# An antibody Fv against a SnoaL-like domain-containing protein

The starting design is an antibody Fv that sits on a SnoaL-like domain-containing protein from Pseudomonadota, mainly through its VH loops. Every structure here is a computed model, and every outcome is predicted from those models rather than measured.

Target: MNSSSKELYTEQIRTYLAALERGDVGAICALFTPDAQIFSPFLGWMKPAPFFAKVNAASGKSTITPIDICVSATGAPRATGYFIYDWGLKDGSAVRFECVDVFEFDENAIIERMIIVYDTYPIRSTVGDKYA

Starting design: VH: EVQLVQSGAEVKKPGSSVKVSCKASGGSFKFYRFSWVRQAPGQGLEWMGVILPLFDTTNYAQKFQGRVTITADESTSTAYMELSSLRSEDTAVYYCARAYIFSFGLDYWGQGTLVTVSS VL: NFMLTQPHSVSESPGKTVTISCTRSSGSITEFDVQWYQQRPGSAPTTVIYENSKRPSGVPDRFSGSIDSSSNSASLTISGLKTEDEADYYCQSADLYKGIVVFGGGTKLTVL

The two are predicted to dock like this:
């Protein structure tokens, strides 16, 4: 991976996080190839358009706090975005996630795969002990 | 206290439909998955499908695809399962069961609803 | 999709130890958590083991769960067997990628 690719991946991830905070589904989907695959713990594997439509339908006001963007040490077309996601829900409640999204890029630095990793502890604490 | 309370037993004719309700209490309804599991007389547990109310997302076992519809109403904290085109082999006890949103481990079960399909 | 295979029945005397196996047909048993349910006649299932080896509150410590990657199986072990343990036992896992739940066929435990 050359330094040009690092800059492109970094800029794509910054753009993604800003669009995600705005809830701008069109801007988000423009960053992905049409046949891209997204994995989330909530919904499994989905294509971008239906995935972000479902997230948007469940969402209210959200805040994204970027922490860092890391590129592959192996030179693979892969990078990560590390951020805090204060996810607002339609009912006015909120959940705070510490997230790491893993992005894989095509030869044009367009996202073709994303894997969403969440710390689930904030939801576990909200719902209490499930076997208490 | 977590409780899943199901609607009462039903007797149905072949070719009709049944809709079973499952009212949940003692938790934040949107943060759970609700599965439906049936058990024919003398038989094992058979998973039918699941709903995640937060995203209004369902997934059905292939055997029931096209005949089962699972829905949820967040305002009443109630999940529903409707099975259509009933046959005698659909005679079973139907359970709802709950899982934490990031899990498929069923932590609480409803009392079961007997559905009898007789000609 | 994978299947979970259990013995149809097991029996043992009070005070002894019984182990019920649950073998996964394809892919690794370690891929997803395994739960165990107890079902007495006429009753809904109840959880006796979750997340491979954890006990819900109120379940006696004579119930234990384990995973064996070499045989690709999970096991439920009941020590100090009591007559009230006579029930059907089901293992359960899931395929999180396909969003499906998988049950074992169930094991009838008889306490003689």
């Amino acid at each position: 991976m050359n330094s040009s690719s690092k800059e492109l991946y970094t800029e794509q991830i910054r753009t993604y996080l800003a669009a995600l905070e705005r809830g701008d589904v069109g801007a988000i989907c423009a960053l992905f190839t049409p046949d891209a695959q997204i994995f989330s713990p909530f919904l499994g594997w989905m294509k971008p358009a239906p995935f972000f439509a479902k997230v948007n339908a469940a969402s209210g006001k959200s805040t994204i706090t970027p922490i860092d963007i890391c590129v592959s040490a192996t030179g693979a077309p892969r990078a990560t975005g590390y951020f805090i996601y204060d996810w607002g829900l339609k009912d006015g409640s909120a959940v705070r996630f510490e997230c790491v999204d893993v992005f894989e890029f095509d030869e044009n630095a367009i996202i073709e795969r994303m894997i969403i990793v969440y710390d689930t502890y904030p939801i576990r604490s909200t719902v209490g002990d499930k076997y208490a | 206290e977590v409780q899943l309370v199901q609607s009462g037993a039903e007797v149905k004719k072949p070719g009709s439909s049944v809709k079973v309700s499952c009212k949940a209490s003692g938790g934040s309804f949107k943060f759970y998955r609700f599965s439906w599991v049936r058990q024919a007389p003398g038989q094992g547990l058979e998973w039918m499908g699941v709903i995640l109310p937060l995203f209004d997302t369902t997934n059905y076992a292939q055997k029931f695809q096209g005949r089962v519809t699972i829905t949820a109403d967040e305002s009443t904290s109630t999940a529903y399962m409707e099975l259509s085109s009933l046959r005698s082999e659909d005679t079973a006890v139907y359970y709802c069961a709950r899982a934490y949103i990031f899990s498929f481990g069923l932590d609480y079960w409803g009392q079961g609803t007997l559905v009898t399909v007789s000609s | 999709n994978f299947m979970l295979t259990q013995p149809h029945s097991v029996s043992e005397s009070p005070g002894k130890t019984v182990t019920i196996s649950c073998t996964r047909s394809s892919g690794s048993i370690t891929e997803f958590d395994v739960q165990w349910y107890q079902q007495r006649p006429g009753s809904a299932p109840t959880t006796v083991i979750y997340e491979n080896s954890k006990r819900p509150s109120g379940v006696p410590d004579r119930f234990s769960g384990s995973i064996d990657s070499s045989s690709n199986s999970a096991s439920l072990t009941i020590s100090g067997l009591k007559t009230e343990d006579e029930a059907d036992y089901y293992c359960q896992s899931a395929d999180l990628y396909k969003g499906i739940v998988v049950f074992g066929g169930g094991t009838k435990l008889t306490v003689l």

Numbering is sequential along each chain. Binder residues carry VH or VL, and residues without a chain label belong to the target.

In CDR-H2, VH Phe55 lies against Phe42, Leu43, Lys54, Ala58 and Trp87. In CDR-H1, VH Lys30 forms a salt bridge with Asp91, while VH Phe31 meets Ile123 and Val127. CDR-H3 spans from Phe42 to Arg124 and Lys130, and VL adds contacts at Phe39 and around Tyr131.

## CDR-H3 and the surface around Phe42

Trial 1 pairs VH F102V with VL G99V. VH Phe102 rests against Pro41, Phe42, Thr120 and Ile123, while VL Gly99 has no steady contact. Engineered into the starting design, the pair is predicted to tighten binding and becomes the baseline. VH Val102 keeps Phe42 and Thr120, and VL Val99 grazes Leu43 and Gly44. CDR-H2 gains contacts with Phe42, Lys54 and Val55, while VL Ser57 lets go of Tyr131 and Ala132. Removing the ring may let CDR-H2 settle closer, though neither edit is tested alone.

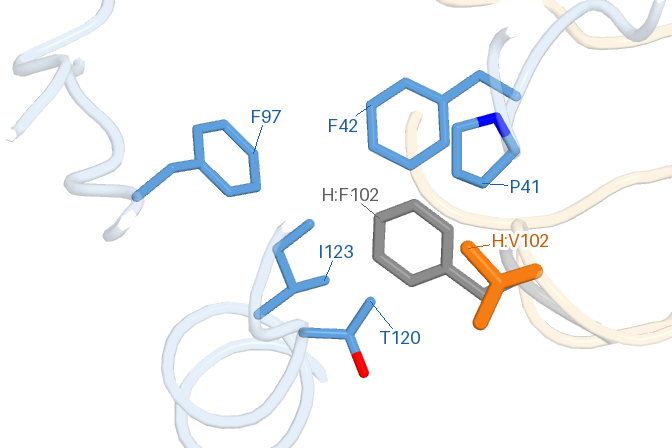
VH F102V, with the old side chain gray, the new one orange, and target residues Pro41, Phe42, Phe97, Thr120 and Ile123 blue. Only one of the repeated predictions is pictured each time, with dashes for its possible hydrogen bonds; the text follows the consensus of the predictions, so the two can differ.

Trial 2 is VH G27L/R33Y/D107R. VH Gly27 makes no lasting contact, VH Arg33 hydrogen-bonds to the backbone of Pro41 and Phe42, and VH Asp107 lies against Tyr131. As a variant of the baseline, this is a far weaker predicted binder. The model cannot place it reliably, so its contacts are unknown. Losing the arginine's hydrogen bonds is one plausible cause, and reversing a charge near Lys130 is another.

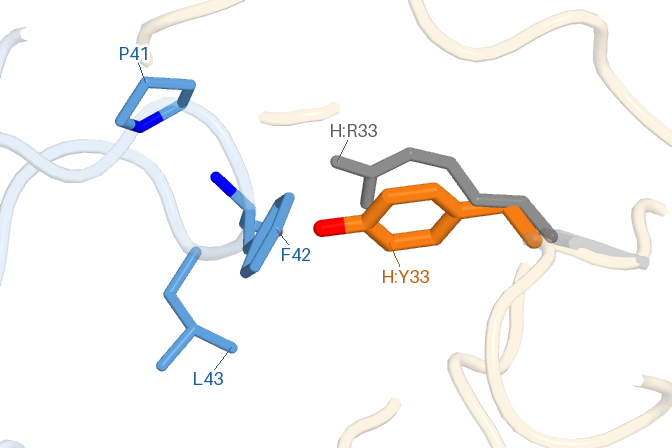
VH R33Y beside Pro41, Phe42 and Leu43, with the variant laid onto the baseline's pose.

Trial 3 is VH G27T/L52F/D56M. Besides the same glycine, it replaces VH Leu52, which touches Phe42, and VH Asp56, which has a backbone hydrogen bond to Lys54. Introducing these edits sharply lowers predicted affinity. No dependable pose emerges. A phenylalanine may be too bulky beside Phe42, but the other edits could share the blame.

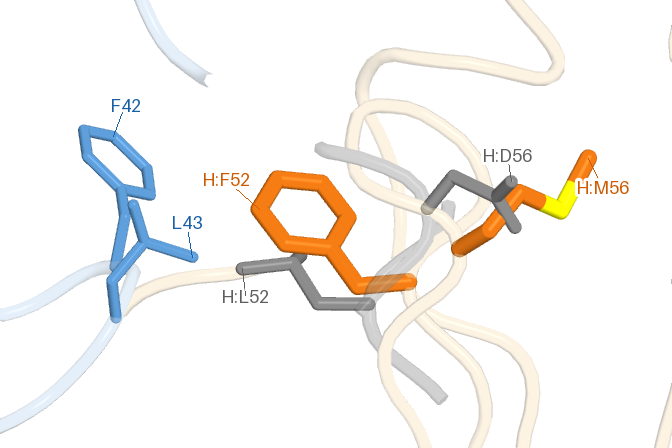
VH L52F/D56M near Phe42 and Leu43.

Trial 4 combines VH I101A and VL P56A. The isoleucine leans on Phe42 and the proline on Tyr131. Given these edits, predicted binding drops. VH Ala101 still reaches Phe42, but VL Ala56 only brushes Tyr131. The smaller side chains probably bury less of these aromatic rings.

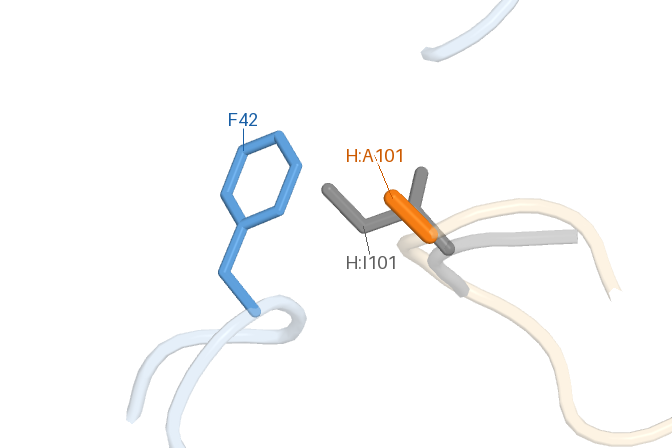
VH I101A next to Phe42.

Trial 5 is VH L52V/V102D/G105Y. VH Leu52 contacts Phe42, VH Val102 contacts Phe42 and Thr120, and VH Gly105 skims Tyr131. Built into the baseline, the edits greatly tighten modelled binding, and all are carried forward. VH Asp102 sits against Pro41, Phe42 and Tyr118, hydrogen-bonds to Tyr118 and forms a salt bridge with Arg124. VH Val52 meets Leu43, and VH Tyr105 finds no steady partner. Elsewhere, VH Lys30 gains a hydrogen bond to Ser93 and VH Phe31 reaches Trp87, while VH Arg33 loses its bond to Phe42. A carboxylate suits a site offering a hydroxyl and a positive charge, so the aspartate is a likely contributor, although its effect is not isolated.

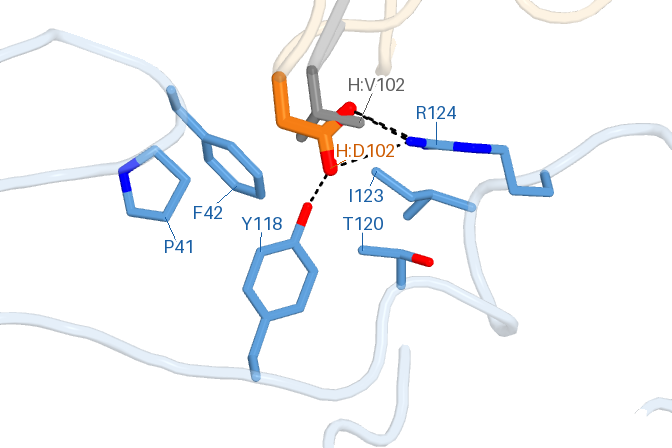
VH V102D among Pro41, Phe42, Tyr118, Thr120, Ile123 and Arg124.

## The aromatic side chains of VH

Trial 6 is VH Y32P/F55L. VH Tyr32 only grazes Ser125, whereas VH Phe55 nestles among Phe42, Leu43, Lys54, Ala58 and Trp87, with a backbone hydrogen bond to Lys54. This variant is computed to be a much weaker binder than the baseline. The pose shifts: VH Pro32 meets Val127, and VH Leu55 touches Leu43, Val55 and Trp87. VH Ile101 gains Ile123 and VL Val99 gains Leu43, but VH Phe31 leaves Trp87 and VH Asp102 leaves Pro41 and Phe42. Leucine may underfill the ring's site, and proline may distort CDR-H1.

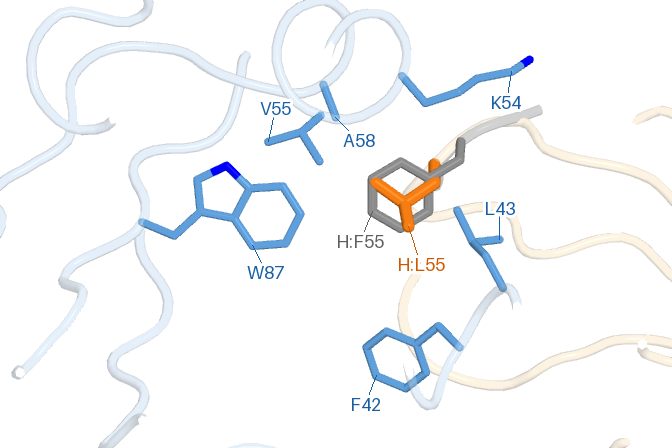
VH F55L among Phe42, Leu43, Lys54, Val55, Ala58 and Trp87.

Trial 7 is VH D56T/Y100A. In this baseline, VH Asp56 hardly reaches Lys54, while VH Tyr100 lies against Arg124 and hydrogen-bonds to the backbone and side chain of Ser125. Introducing the pair lowers predicted affinity. VH Thr56 remains marginal at Lys54, and VH Ala100 keeps only a faint contact with Arg124. The missing tyrosine ring and hydroxyl seem the likelier cause.

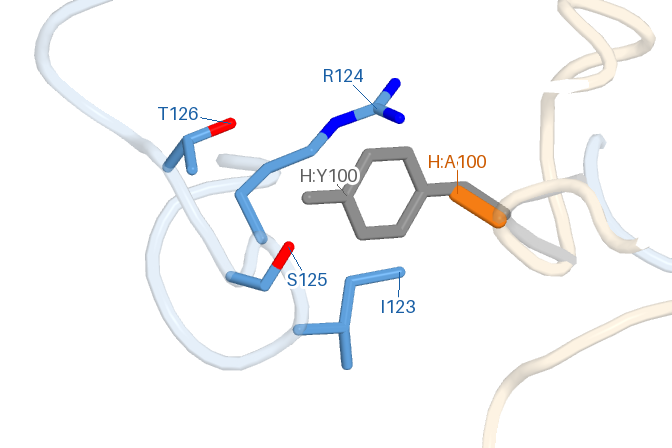
VH Y100A beside Ile123, Arg124, Ser125 and Thr126.

Trial 8, VH F31N/Y100A, removes the same tyrosine along with VH Phe31, which covers Trp87, Leu89, Val95 and Ile123. With these edits, predicted binding falls steeply. The complex has no reliable pose. The loss exceeds that in trial 7, which suggests that a small polar asparagine is a poor match for this hydrophobic patch.

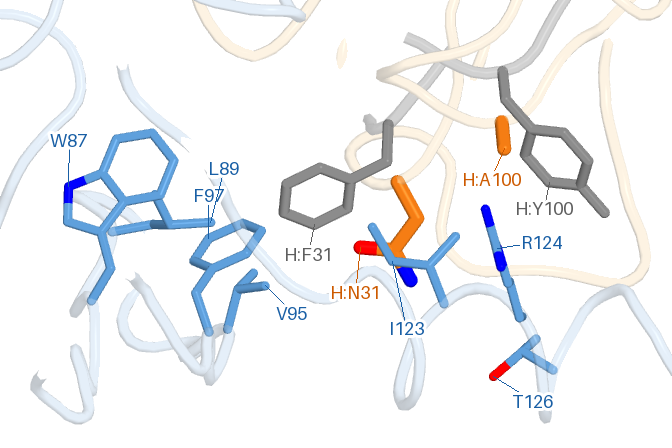
VH F31N/Y100A with Trp87, Leu89, Val95, Phe97, Ile123 and Arg124.

Trial 9 is VH F31L/Y100R/D102G. It replaces both of those rings as well as VH Asp102, the partner of Tyr118 and Arg124. Engineered into the baseline, the edits are expected to loosen binding greatly. Again the model cannot settle on a placement. Removing a carboxylate while adding an arginine near Arg124 could turn attraction into repulsion, and leucine may cover the Trp87 patch less well.

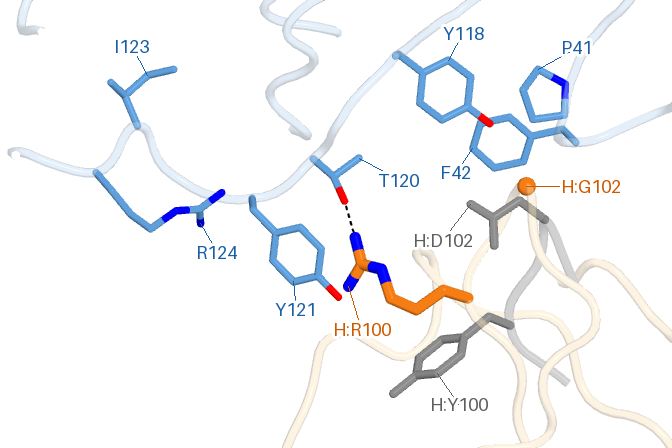
VH Y100R/D102G near Pro41, Phe42, Tyr118, Ile123 and Arg124.

## CDR-H2 and CDR-L3

Trial 10 joins VH L54I and VL L96V. VH Leu54 rests on Ala58 and Trp87, and VL Leu96 brushes Phe39 and Gly44. The variant is predicted to bind about as well as the baseline, which stays unchanged. VH Ile54 contacts Trp87 and Leu89, VL Val96 meets Phe39, and VL Val99 settles on Leu43, while VH Lys30 loses its bond to Ser93. These conservative swaps appear to trade contacts of similar worth.

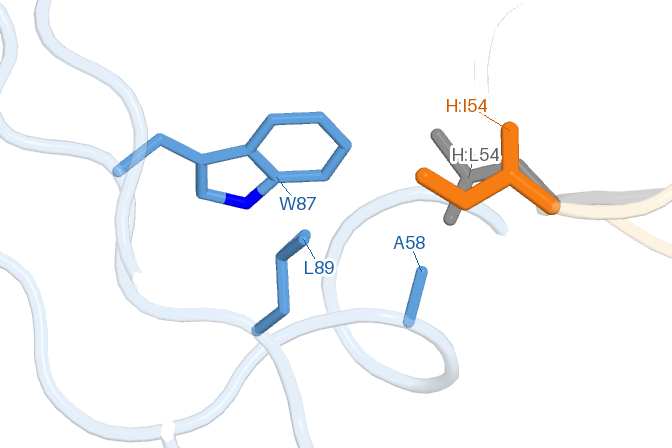
VH L54I beside Ala58, Trp87 and Leu89.

Trial 11 combines VH L54Y and VL V99L. VH Leu54 again starts against Ala58 and Trp87, and VL Val99 lightly touches Leu43 and Gly44. Introducing the pair greatly lowers computed affinity. There is no trustworthy pose to inspect. Both side chains grow, so crowding is plausible, and would fit the tolerance of similarly sized isoleucine at VH position 54.

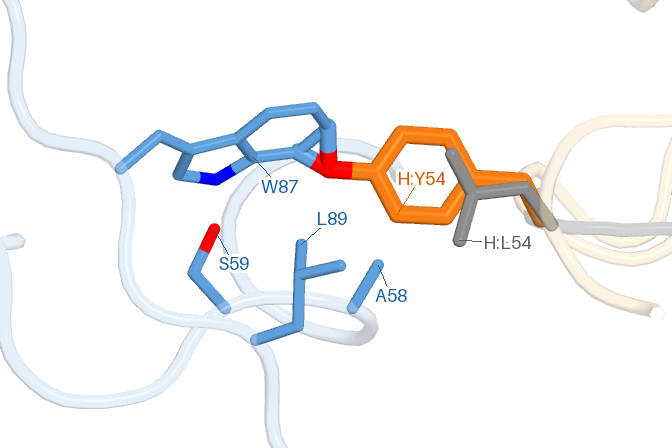
VH L54Y with Ala58, Ser59, Trp87 and Leu89.

Trial 12 pairs VH T57V with VL L96R. VH Thr57 contacts Leu43, and VL Leu96 just reaches Phe39 and Gly44. Given these edits, predicted binding rises, and the variant becomes the baseline. VH Val57 lies against Leu43 and Lys54, and VL Arg96 against Phe39. VH Tyr105 and VL Tyr50 gain contact with Tyr131, as does VL Val99 with Leu43. Exchanging a hydroxyl for a methyl probably suits Leu43, and arginine's long side chain can lie along an aromatic ring. Either edit, or both, may be responsible.

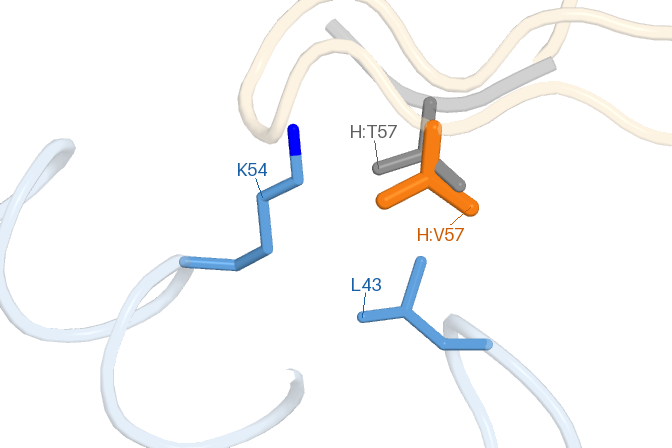
VH T57V next to Leu43 and Lys54.

## Polar contacts and the Tyr131 edge

Trial 13 combines VH R33V and VL Y50M. VH Arg33 hydrogen-bonds to the backbone of Pro41, and the framework residue VL Tyr50 leans on Tyr131. Placed in the baseline, these edits greatly loosen predicted binding. The pose is too uncertain to read. Valine's side chain cannot donate the hydrogen bond and methionine lacks the ring, so either loss could matter.

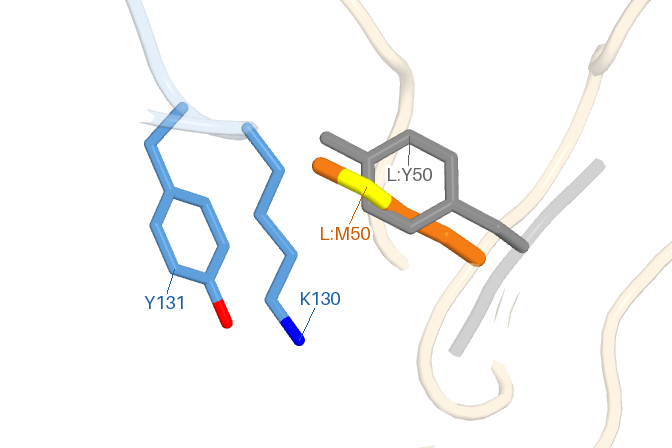
VL Y50M near Lys130 and Tyr131.

Trial 14 is VH K30Y/D102Y. VH Lys30 touches Leu89, pairs with Asp91 and hydrogen-bonds to Ser93. VH Asp102 contacts Pro41 and Phe42 and bonds with Tyr118 and Arg124. As a variant of the baseline, this is a weaker predicted binder. VH Tyr30 keeps Leu89 and hydrogen-bonds to Asp91, VH Tyr102 lies against Thr120, Ile123 and Arg124, and VH Tyr100 loses Arg124. The new packing apparently does not repay the lost salt bridges.

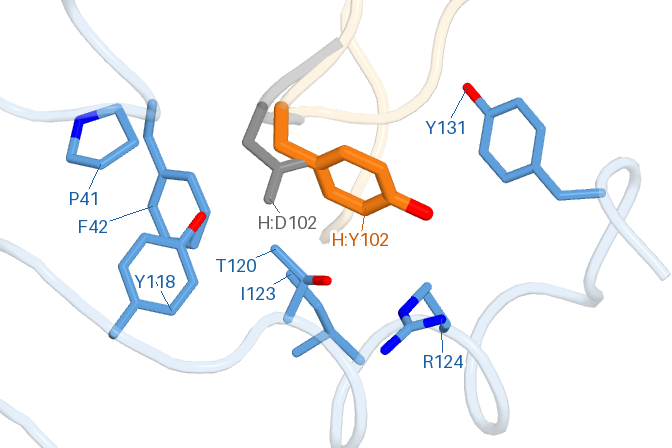
VH D102Y among Pro41, Phe42, Tyr118, Thr120, Ile123 and Arg124.

## The whole interface

The best design is that of trial 12, which has a confidently modelled interface and is predicted to bind far better than the start. It carries VH L52V/T57V/F102D/G105Y and VL L96R/G99V.

Final design: VH: EVQLVQSGAEVKKPGSSVKVSCKASGGSFKFYRFSWVRQAPGQGLEWMGVIVPLFDVTNYAQKFQGRVTITADESTSTAYMELSSLRSEDTAVYYCARAYIDSFYLDYWGQGTLVTVSS VL: NFMLTQPHSVSESPGKTVTISCTRSSGSITEFDVQWYQQRPGSAPTTVIYENSKRPSGVPDRFSGSIDSSSNSASLTISGLKTEDEADYYCQSADRYKVIVVFGGGTKLTVL

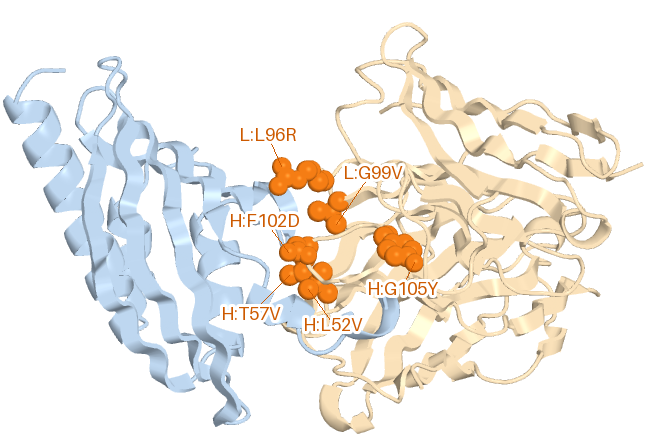
The final complex, with the target pale blue, the binder pale orange and the side chains that differ from the start as orange spheres.

Because the edits come in groups, the preferences at single positions are inferences. The predictions favor aromatic rings at the main packing sites: VH Phe31 on the patch around Trp87 and Val95, VH Phe55 among Phe42, Leu43 and Trp87, VH Tyr100 along Arg124, and VL Tyr50 on Tyr131. Around them, they favor moderately sized aliphatic side chains at VH positions 52, 54, 57 and 101 and VL position 99, with VL Arg96 against Phe39.

They also favor charged side chains with specific partners: VH Asp102 for Tyr118 and Arg124, VH Lys30 for Asp91 and Ser93, and VH Arg33 for the backbone of Pro41. They disfavor trimming the aromatic anchors, removing these polar contacts, bringing positive charge toward Arg124, and putting large rings at VH positions 52, 54 or 102.